Designing a nanobody against Ureaplasma UreE

The target is the UreE urease accessory N-terminal domain-containing protein from Ureaplasma.

Target sequence: MIYKEIVRNIIKHPLILPDGKHYHLHKILTSKDELRKGEVTLVAENGKEYTVDLSAFVDLLVDGDCIFDDNHSLVALYFDDAK

Starting nanobody, numbered sequentially along the chain: QLQLVESGGGLVQPGGSLRLSCEASGFTFSDSDMGWYRQAPGKQRELVAYIRYYGSTIYADSVKGRFTISRDNAKNTVYLQMNSLRPEDTAIYYCAKLAVDSEGDAEWYWGKGTPVTVSS

Predicted structure:
């Protein structure tokens, strides 16, 4: 499966759940230079692989942009280039 | 126990300034991203400003150039300097942290909020 869209941003629009409920957030640390290459396979912090093609709007991407949301887990892009 | 305590809100005239503070405890502050969010009556809570643990910042378009987020890791404190205030900035302002544990379990933590009213 190739992810081509952002479904939400967890920083701009926080997911606020009822008391005692939580979600799983897995981060993909990447760079805009990597995403400009077109179709790329990225590894999230949980070790899972995600193939994305976000090159059409890479300059609009910001920290917290999510490629995946299945009601329990979110996968978010983070651009920690200074690390 | 994780705590976020906001202060510095109040009533101010349009064009005025306020500085909000949030003292944090119960977690390693220097490793944490921090945020300021606001909620006006009848509206959803929205981002104002966000600061990454390494100092990078994100602002809502509506506040860019007028508001500045900063942090002092020695004081476990995040600040929001609000200049050129407008009536539409009227809201309750919340300090926030997204806590994610080693298993990926995520939960937002919010302070009690500090009200800001911008009115003549």
């Amino acid at each position: 499966m190739i992810y081509k869209e952002i479904v939400r941003n967890i920083i701009k629009h926080p997911l606020i759940l009822p008391d005692g409920k939580h979600y799983h957030l897995h981060k993909i640390l990447t760079s805009k230079d990597e995403l400009r290459k077109g179709e790329v396979t990225l590894v999230a912090e949980n070790g899972k692989e995600y193939t994305v093609d976000l090159s059409a709007f890479v300059d609009l991407l910001v920290d917290g942009d999510c490629i995946f949301d299945d009601n329990h887990s979110l996968v978010a892009l983070y651009f920690d280039d200074a690390k | 126990q994780l705590q976020l305590v906001e202060s510095g809100g109040g009533l101010v005239q349009p064009g005025g300034s306020l500085r909000l503070s949030c003292e944090a405890s119960g977690f390693t502050f220097s490793d944490s991203d921090m945020g300021w969010y606001r909620q006006a009556p009848g509206k959803q809570r929205e981002l104002v400003a966000y600061i990454r643990y390494y100092g990078s910042t994100i602002y809502a378009d509506s506040v860019k150039g007028r508001f500045t987020i900063s942090r002092d890791n020695a004081k476990n404190t995040v600040y929001l300097q609000m200049n050129s205030l407008r009536p539409e900035d009227t809201a309750i302002y919340y300090c926030a942290k997204l806590a994610v544990d080693s298993e990926g379990d995520a939960e937002w933590y919010w302070g009690k909020g500090t009200p800001v009213t911008v009115s003549s």

All structures and binding outcomes here are computed predictions, not measurements.

Problem. Round 1 makes the replacement Y50H in the binder's CDR2 loop, where the tyrosine rests against target I11. What does a smaller, more polar ring do?

Solution. The predicted effect is neutral, and the starting design remains the incumbent, the best so far. Histidine still meets target I11, so either ring seems adequate. Binder I58 loses contact with that isoleucine and binder D105 loses its hydrogen bond to target H22, at no evident net cost.

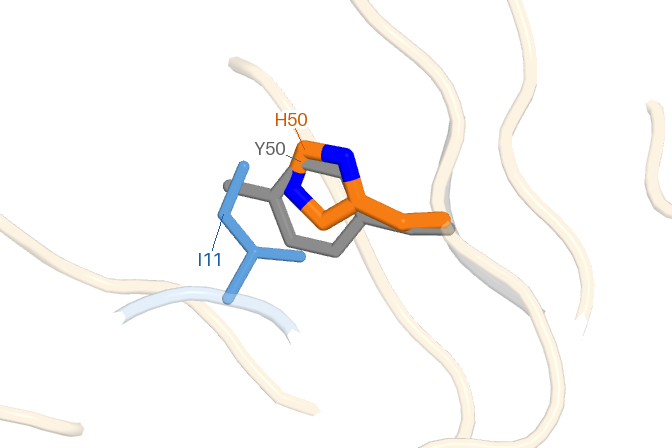
Y50H beside target I11, with the old side chain in gray, the new one in orange and target residues in blue. These views use one predicted model apiece and draw its polar contacts as dashes; the discussion ignores those that don't recur across predictions.

Problem. Binder A106, in CDR3, lies against target Y23, and their backbones share a hydrogen bond. How does the bulkier A106V fare in round 2?

Solution. It comes out behind in the prediction, so alanine stays. Valine keeps the backbone bond and also reaches target H24 and L25, and other CDR3 residues gain contacts. However, binder W110 leaves target I16, and binder D105 loses its bond to target H22. The branched side chain may shift the loop, giving more contacts but a poorer fit.

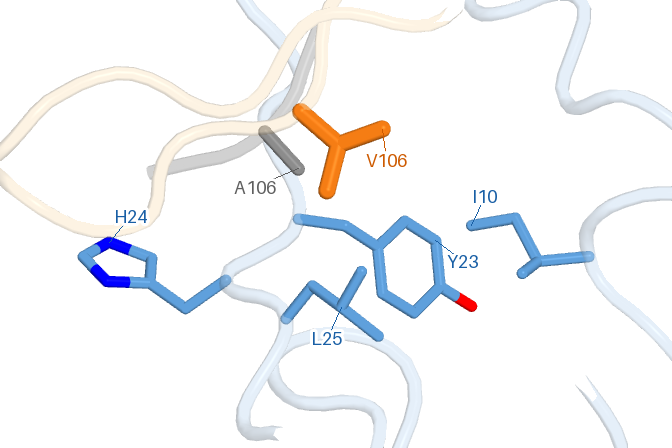
A106V with target I10, Y23, H24 and L25.

Problem. Round 3 tries D105E in CDR3. The aspartate touches target H22 and hydrogen-bonds to target H22 and H24. What happens when the same charge sits on a longer side chain?

Solution. The replacement is expected to help, and it joins the incumbent. Glutamate keeps the contact and bond with target H22 but gives up the bond to H24, while binder E107 now also meets H22. The extra length may let the acid reach the histidine with less strain on the loop.

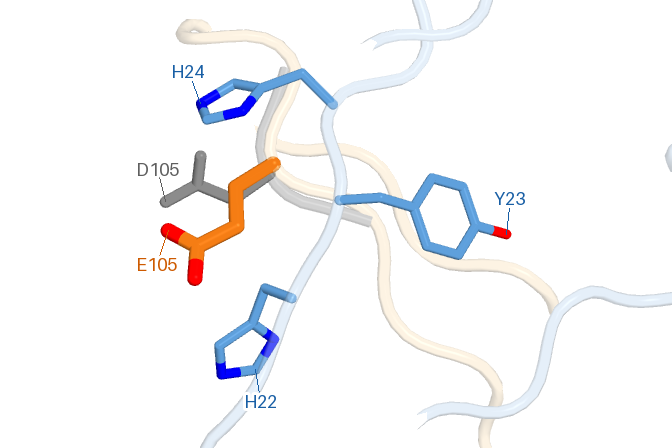
D105E with target H22, Y23 and H24.

Problem. In CDR2, binder R52 lies against target D63 and Y78 and forms salt bridges with D63 and D80. What follows from R52F in round 4?

Solution. The predicted effect is negative, and arginine is kept. Phenylalanine touches target I11 and D63 but cannot form salt bridges. Binder Y54 also trades its contacts with target F79 and D80 for a hydrogen bond to D63. This acidic patch probably needs a positive partner.

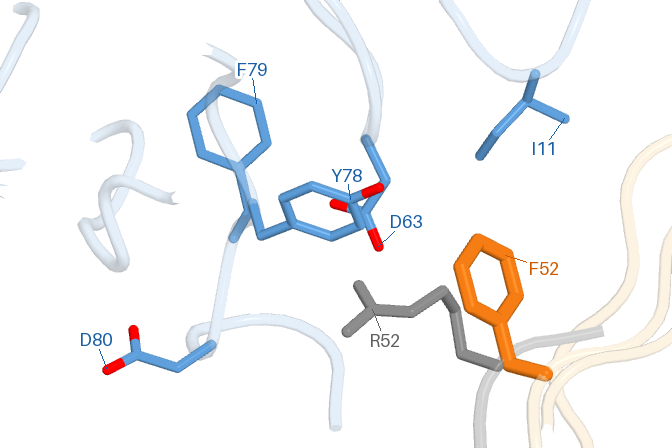
R52F among target I11, D63, Y78, F79 and D80.

Problem. Binder E103, in CDR3, only grazes target H24 and H26. Does removing its side chain with E103G matter in round 5?

Solution. The prediction is essentially unchanged, so the incumbent stands. Glycine is just as marginal to those histidines, and binder E107 slips away from target H22. The glutamate at 103 appears to contribute little.

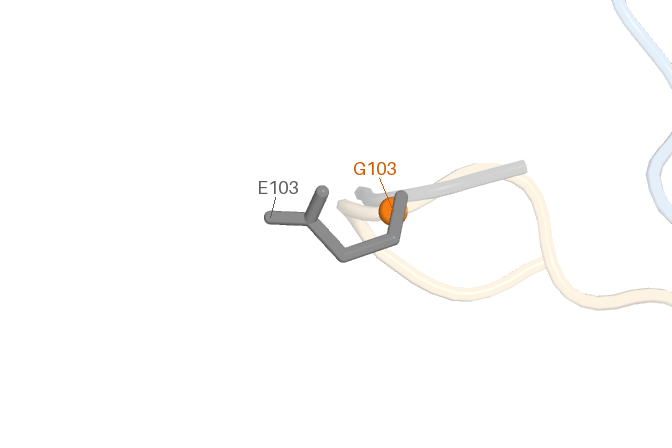
E103G, with no target residue near enough to draw.

Problem. Round 6 brings E105W. The binder's glutamate touches target H22 and hydrogen-bonds to it. How does a large aromatic ring compare?

Solution. Tryptophan is expected to hurt, and glutamate stays. The ring spreads over target H22, Y23 and H24, with a hydrogen bond to H24 in place of H22. Wider coverage apparently does not make up for losing a flexible acid at this spot.

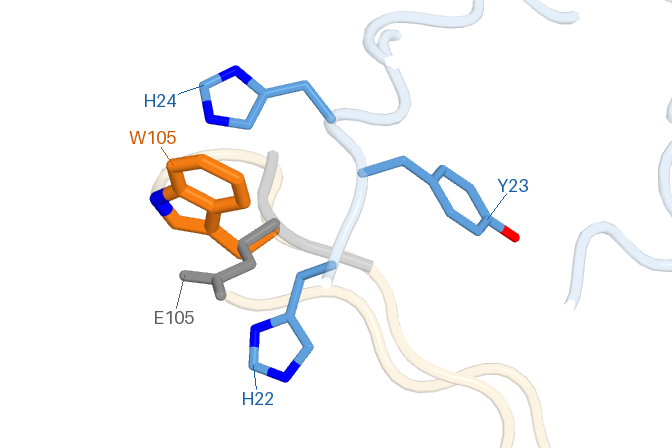
E105W with target H22, Y23 and H24.

Problem. Round 7 returns to binder E103, at the fringe of target H24 and H26. What does the hydrophobic replacement E103L do?

Solution. It comes out level in the prediction and is not adopted. Leucine hardly reaches the histidines, so it probably has little surface to bury against. Binder E107 again loses touch with target H22.

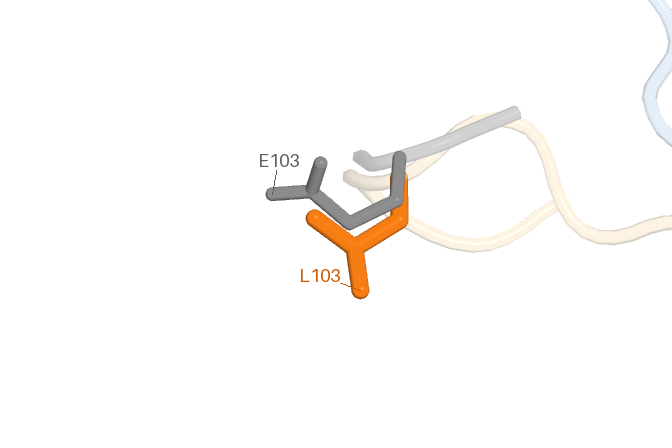
E103L, with no target residue within drawing distance.

Problem. Binder E107, in CDR3, leans on target H22 in the incumbent. What is the effect of the shorter, uncharged E107T in round 8?

Solution. No real change is predicted, and the incumbent is retained. Threonine makes only glancing contact with target H22. This suggests that the E107 contact is dispensable, and unlikely to explain the gain in round 3.

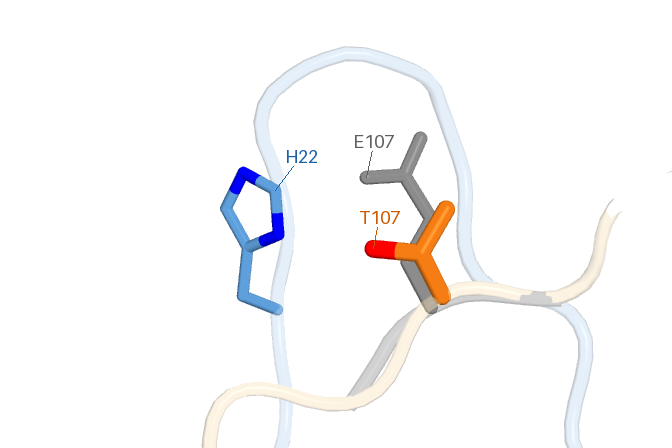
E107T beside target H22.

Problem. Round 9 tests R52N. The binder's arginine contacts target D63 and Y78 and pairs its charge with D63 and D80. How does a small polar amide do there?

Solution. It comes out far behind in the prediction and is discarded. The variant cannot be placed reliably on the target, so its contacts are unknown. Asparagine lacks both the reach and the charge of arginine, which suggests that polarity alone does not satisfy the acidic patch.

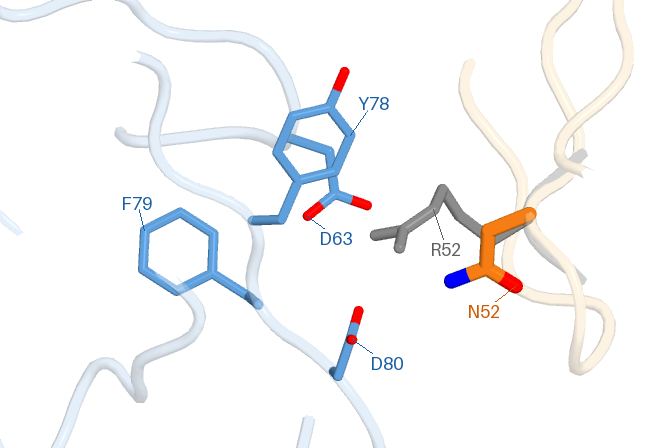
R52N laid onto the earlier design's pose, with target D63, Y78, F79 and D80.

Problem. In CDR2, binder Y54 sits against target D80 and hydrogen-bonds to the backbone of F79. What happens when Y54F removes its hydroxyl in round 10?

Solution. The predicted effect is positive, and the incumbent now carries both D105E and Y54F. Phenylalanine stays against target D80 without the bond to F79. The contacts do not explain the gain, though a hydrogen bond does not always repay the cost of taking a hydroxyl out of water.

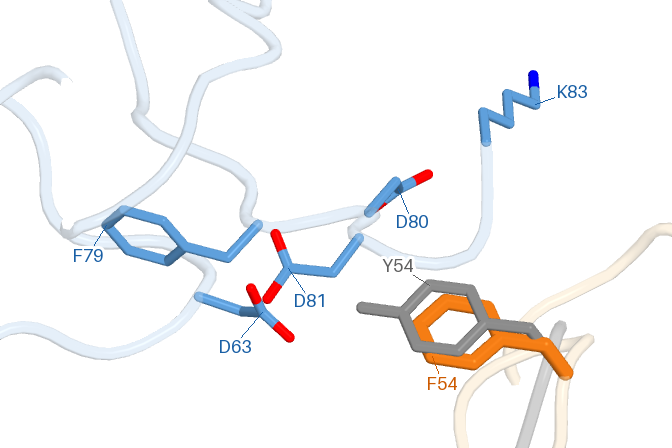
Y54F with target D63, F79, D80, D81 and K83.

Problem. Round 11 makes F54E, exchanging the binder ring that rests on target D80 for an acid. How does the design respond?

Solution. This replacement is expected to hurt badly, so phenylalanine remains. Glutamate finds no lasting contact. Target D80 also loses its salt bridge with binder R52 and its hydrogen bond with binder Y53, although R52 gains a bond to the backbone of target F79. Repulsion between the new acid and D80 is a likely cause.

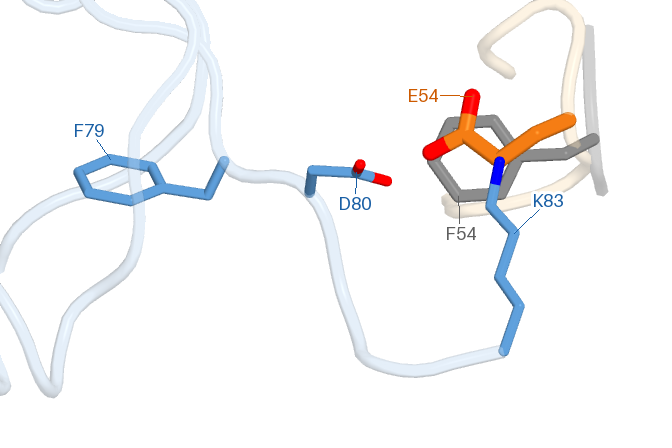
F54E with target F79, D80 and K83.

Problem. Binder W108, in CDR3, lies against target P14 and hydrogen-bonds to Y23. What comes of the aliphatic replacement W108I in round 12?

Solution. The variant falls behind in the prediction, and tryptophan is kept. Isoleucine still touches target P14, but the bond to Y23 is gone. The site seems to favor tryptophan's combination of a broad ring and a hydrogen-bond donor.

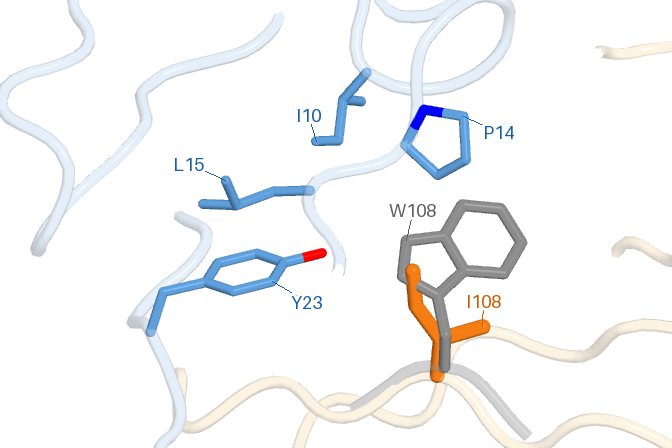
W108I among target I10, P14, L15 and Y23.

Problem. Round 13 repeats R52F, now with binder F54 nearby. The arginine still touches target D63 and Y78 and forms salt bridges with D63 and D80. Does the new setting change the answer?

Solution. The predicted effect is strongly negative this time, and arginine stays. Phenylalanine again meets target I11 and D63 without salt bridges. Binder Y53 and F54 both lose target D80, and binder V100 loses target L25. The larger penalty may arise because F54 has no hydroxyl for the fallback bond to target D63 that Y54 makes in round 4.

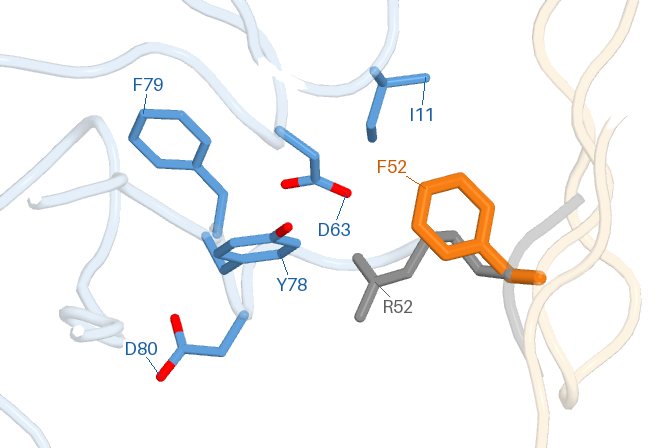
R52F with target I11, D63, Y78, F79 and D80.

Problem. Round 14 applies E103L to the updated incumbent, where binder E103 still only skims target H24 and H26. How does leucine fare in this setting?

Solution. Its predicted effect is again neutral, leaving the incumbent in place. Leucine remains at the edge of the interface, where side-chain identity seems to matter little.

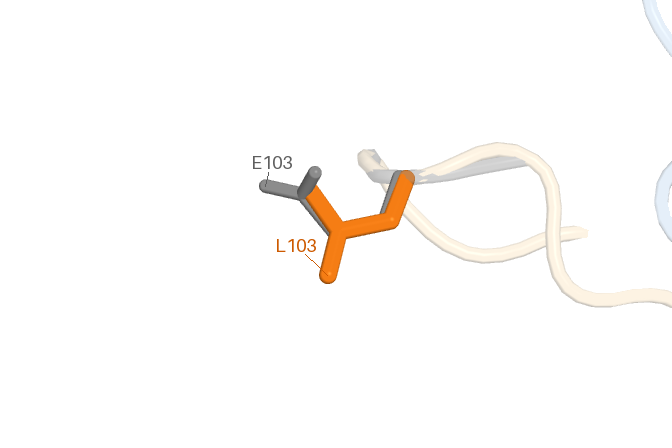
E103L, with no target residue close enough to show.

Problem. Binder V100, in CDR3, makes a hydrophobic contact with target L25. What does the extra carbon of V100I bring in round 15?

Solution. It is expected neither to help nor to hurt, and valine stays. Isoleucine keeps the contact with target L25, while binder R52 now lies near target K27, another positive charge. Either branched side chain appears to serve.

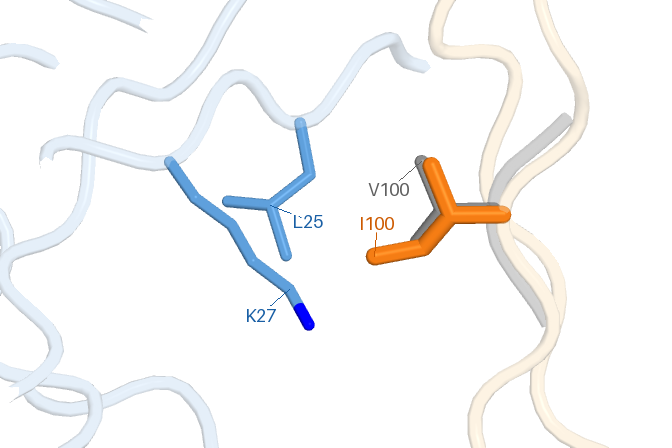
V100I beside target L25 and K27.

Problem. In CDR3, binder G104 forms a backbone-to-backbone hydrogen bond with target L25. What happens when G104I adds a side chain in round 16?

Solution. The design comes out far behind in the prediction, so glycine is kept. The backbone now bonds to target H24 instead of L25. Binder Y37 and W108 gain contacts with target I11 and L15, respectively, but W108 loses its bond to target Y23, and binder R52 and Y53 lose their polar links to target D80. Isoleucine probably cannot fit glycine's space or backbone shape, and so shifts the whole binder.

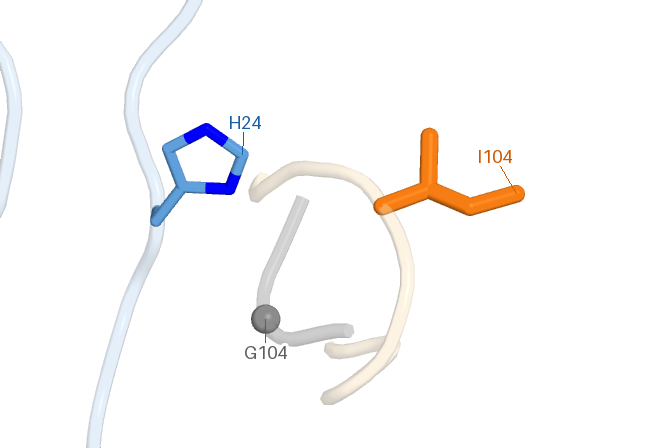
G104I near target H24, with the old binder laid onto the new pose.

The best design overall carries D105E and Y54F. It comes out ahead of the start in the prediction, and its interface is modelled with moderate confidence.

Final sequence: QLQLVESGGGLVQPGGSLRLSCEASGFTFSDSDMGWYRQAPGKQRELVAYIRYFGSTIYADSVKGRFTISRDNAKNTVYLQMNSLRPEDTAIYYCAKLAVDSEGEAEWYWGKGTPVTVSS

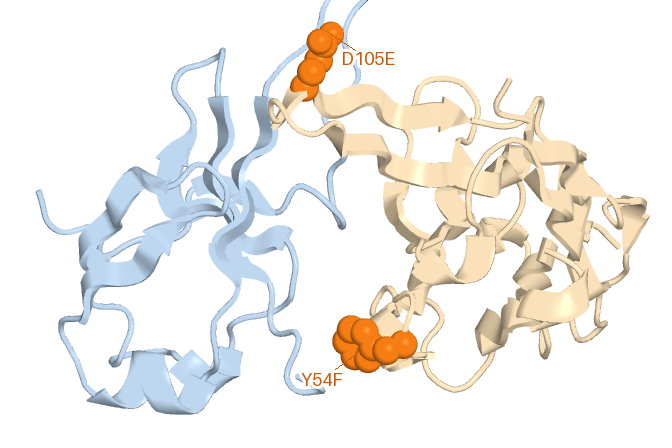
The final complex, with the target in pale blue, the binder in pale orange and the side chains changed by D105E and Y54F as orange spheres.

The predictions favor a binder that engages the target's acidic patch through CDR2. Arginine at binder position 52 pairs with target D63 and D80, supported by a hydrogen bond from binder Y53 and a nonpolar ring at 54. Along target H22 to L25, they favor a close-fitting CDR3, with glycine at 104 and alanine at 106 making backbone bonds, glutamate at 105 meeting target H22, and tryptophan at 108 spanning target P14 and Y23.

Binder Y37, L47, I58 and W110 add contacts along target I11 to I16, though no round tests them. Binder positions 50, 100, 103 and 107 tolerate the replacements tried. The changes to avoid, by these predictions, are removing the charge at 52, placing an acid at 54, adding bulky hydrophobic side chains from 104 to 106, and giving up the hydrogen-bonding ring at 108.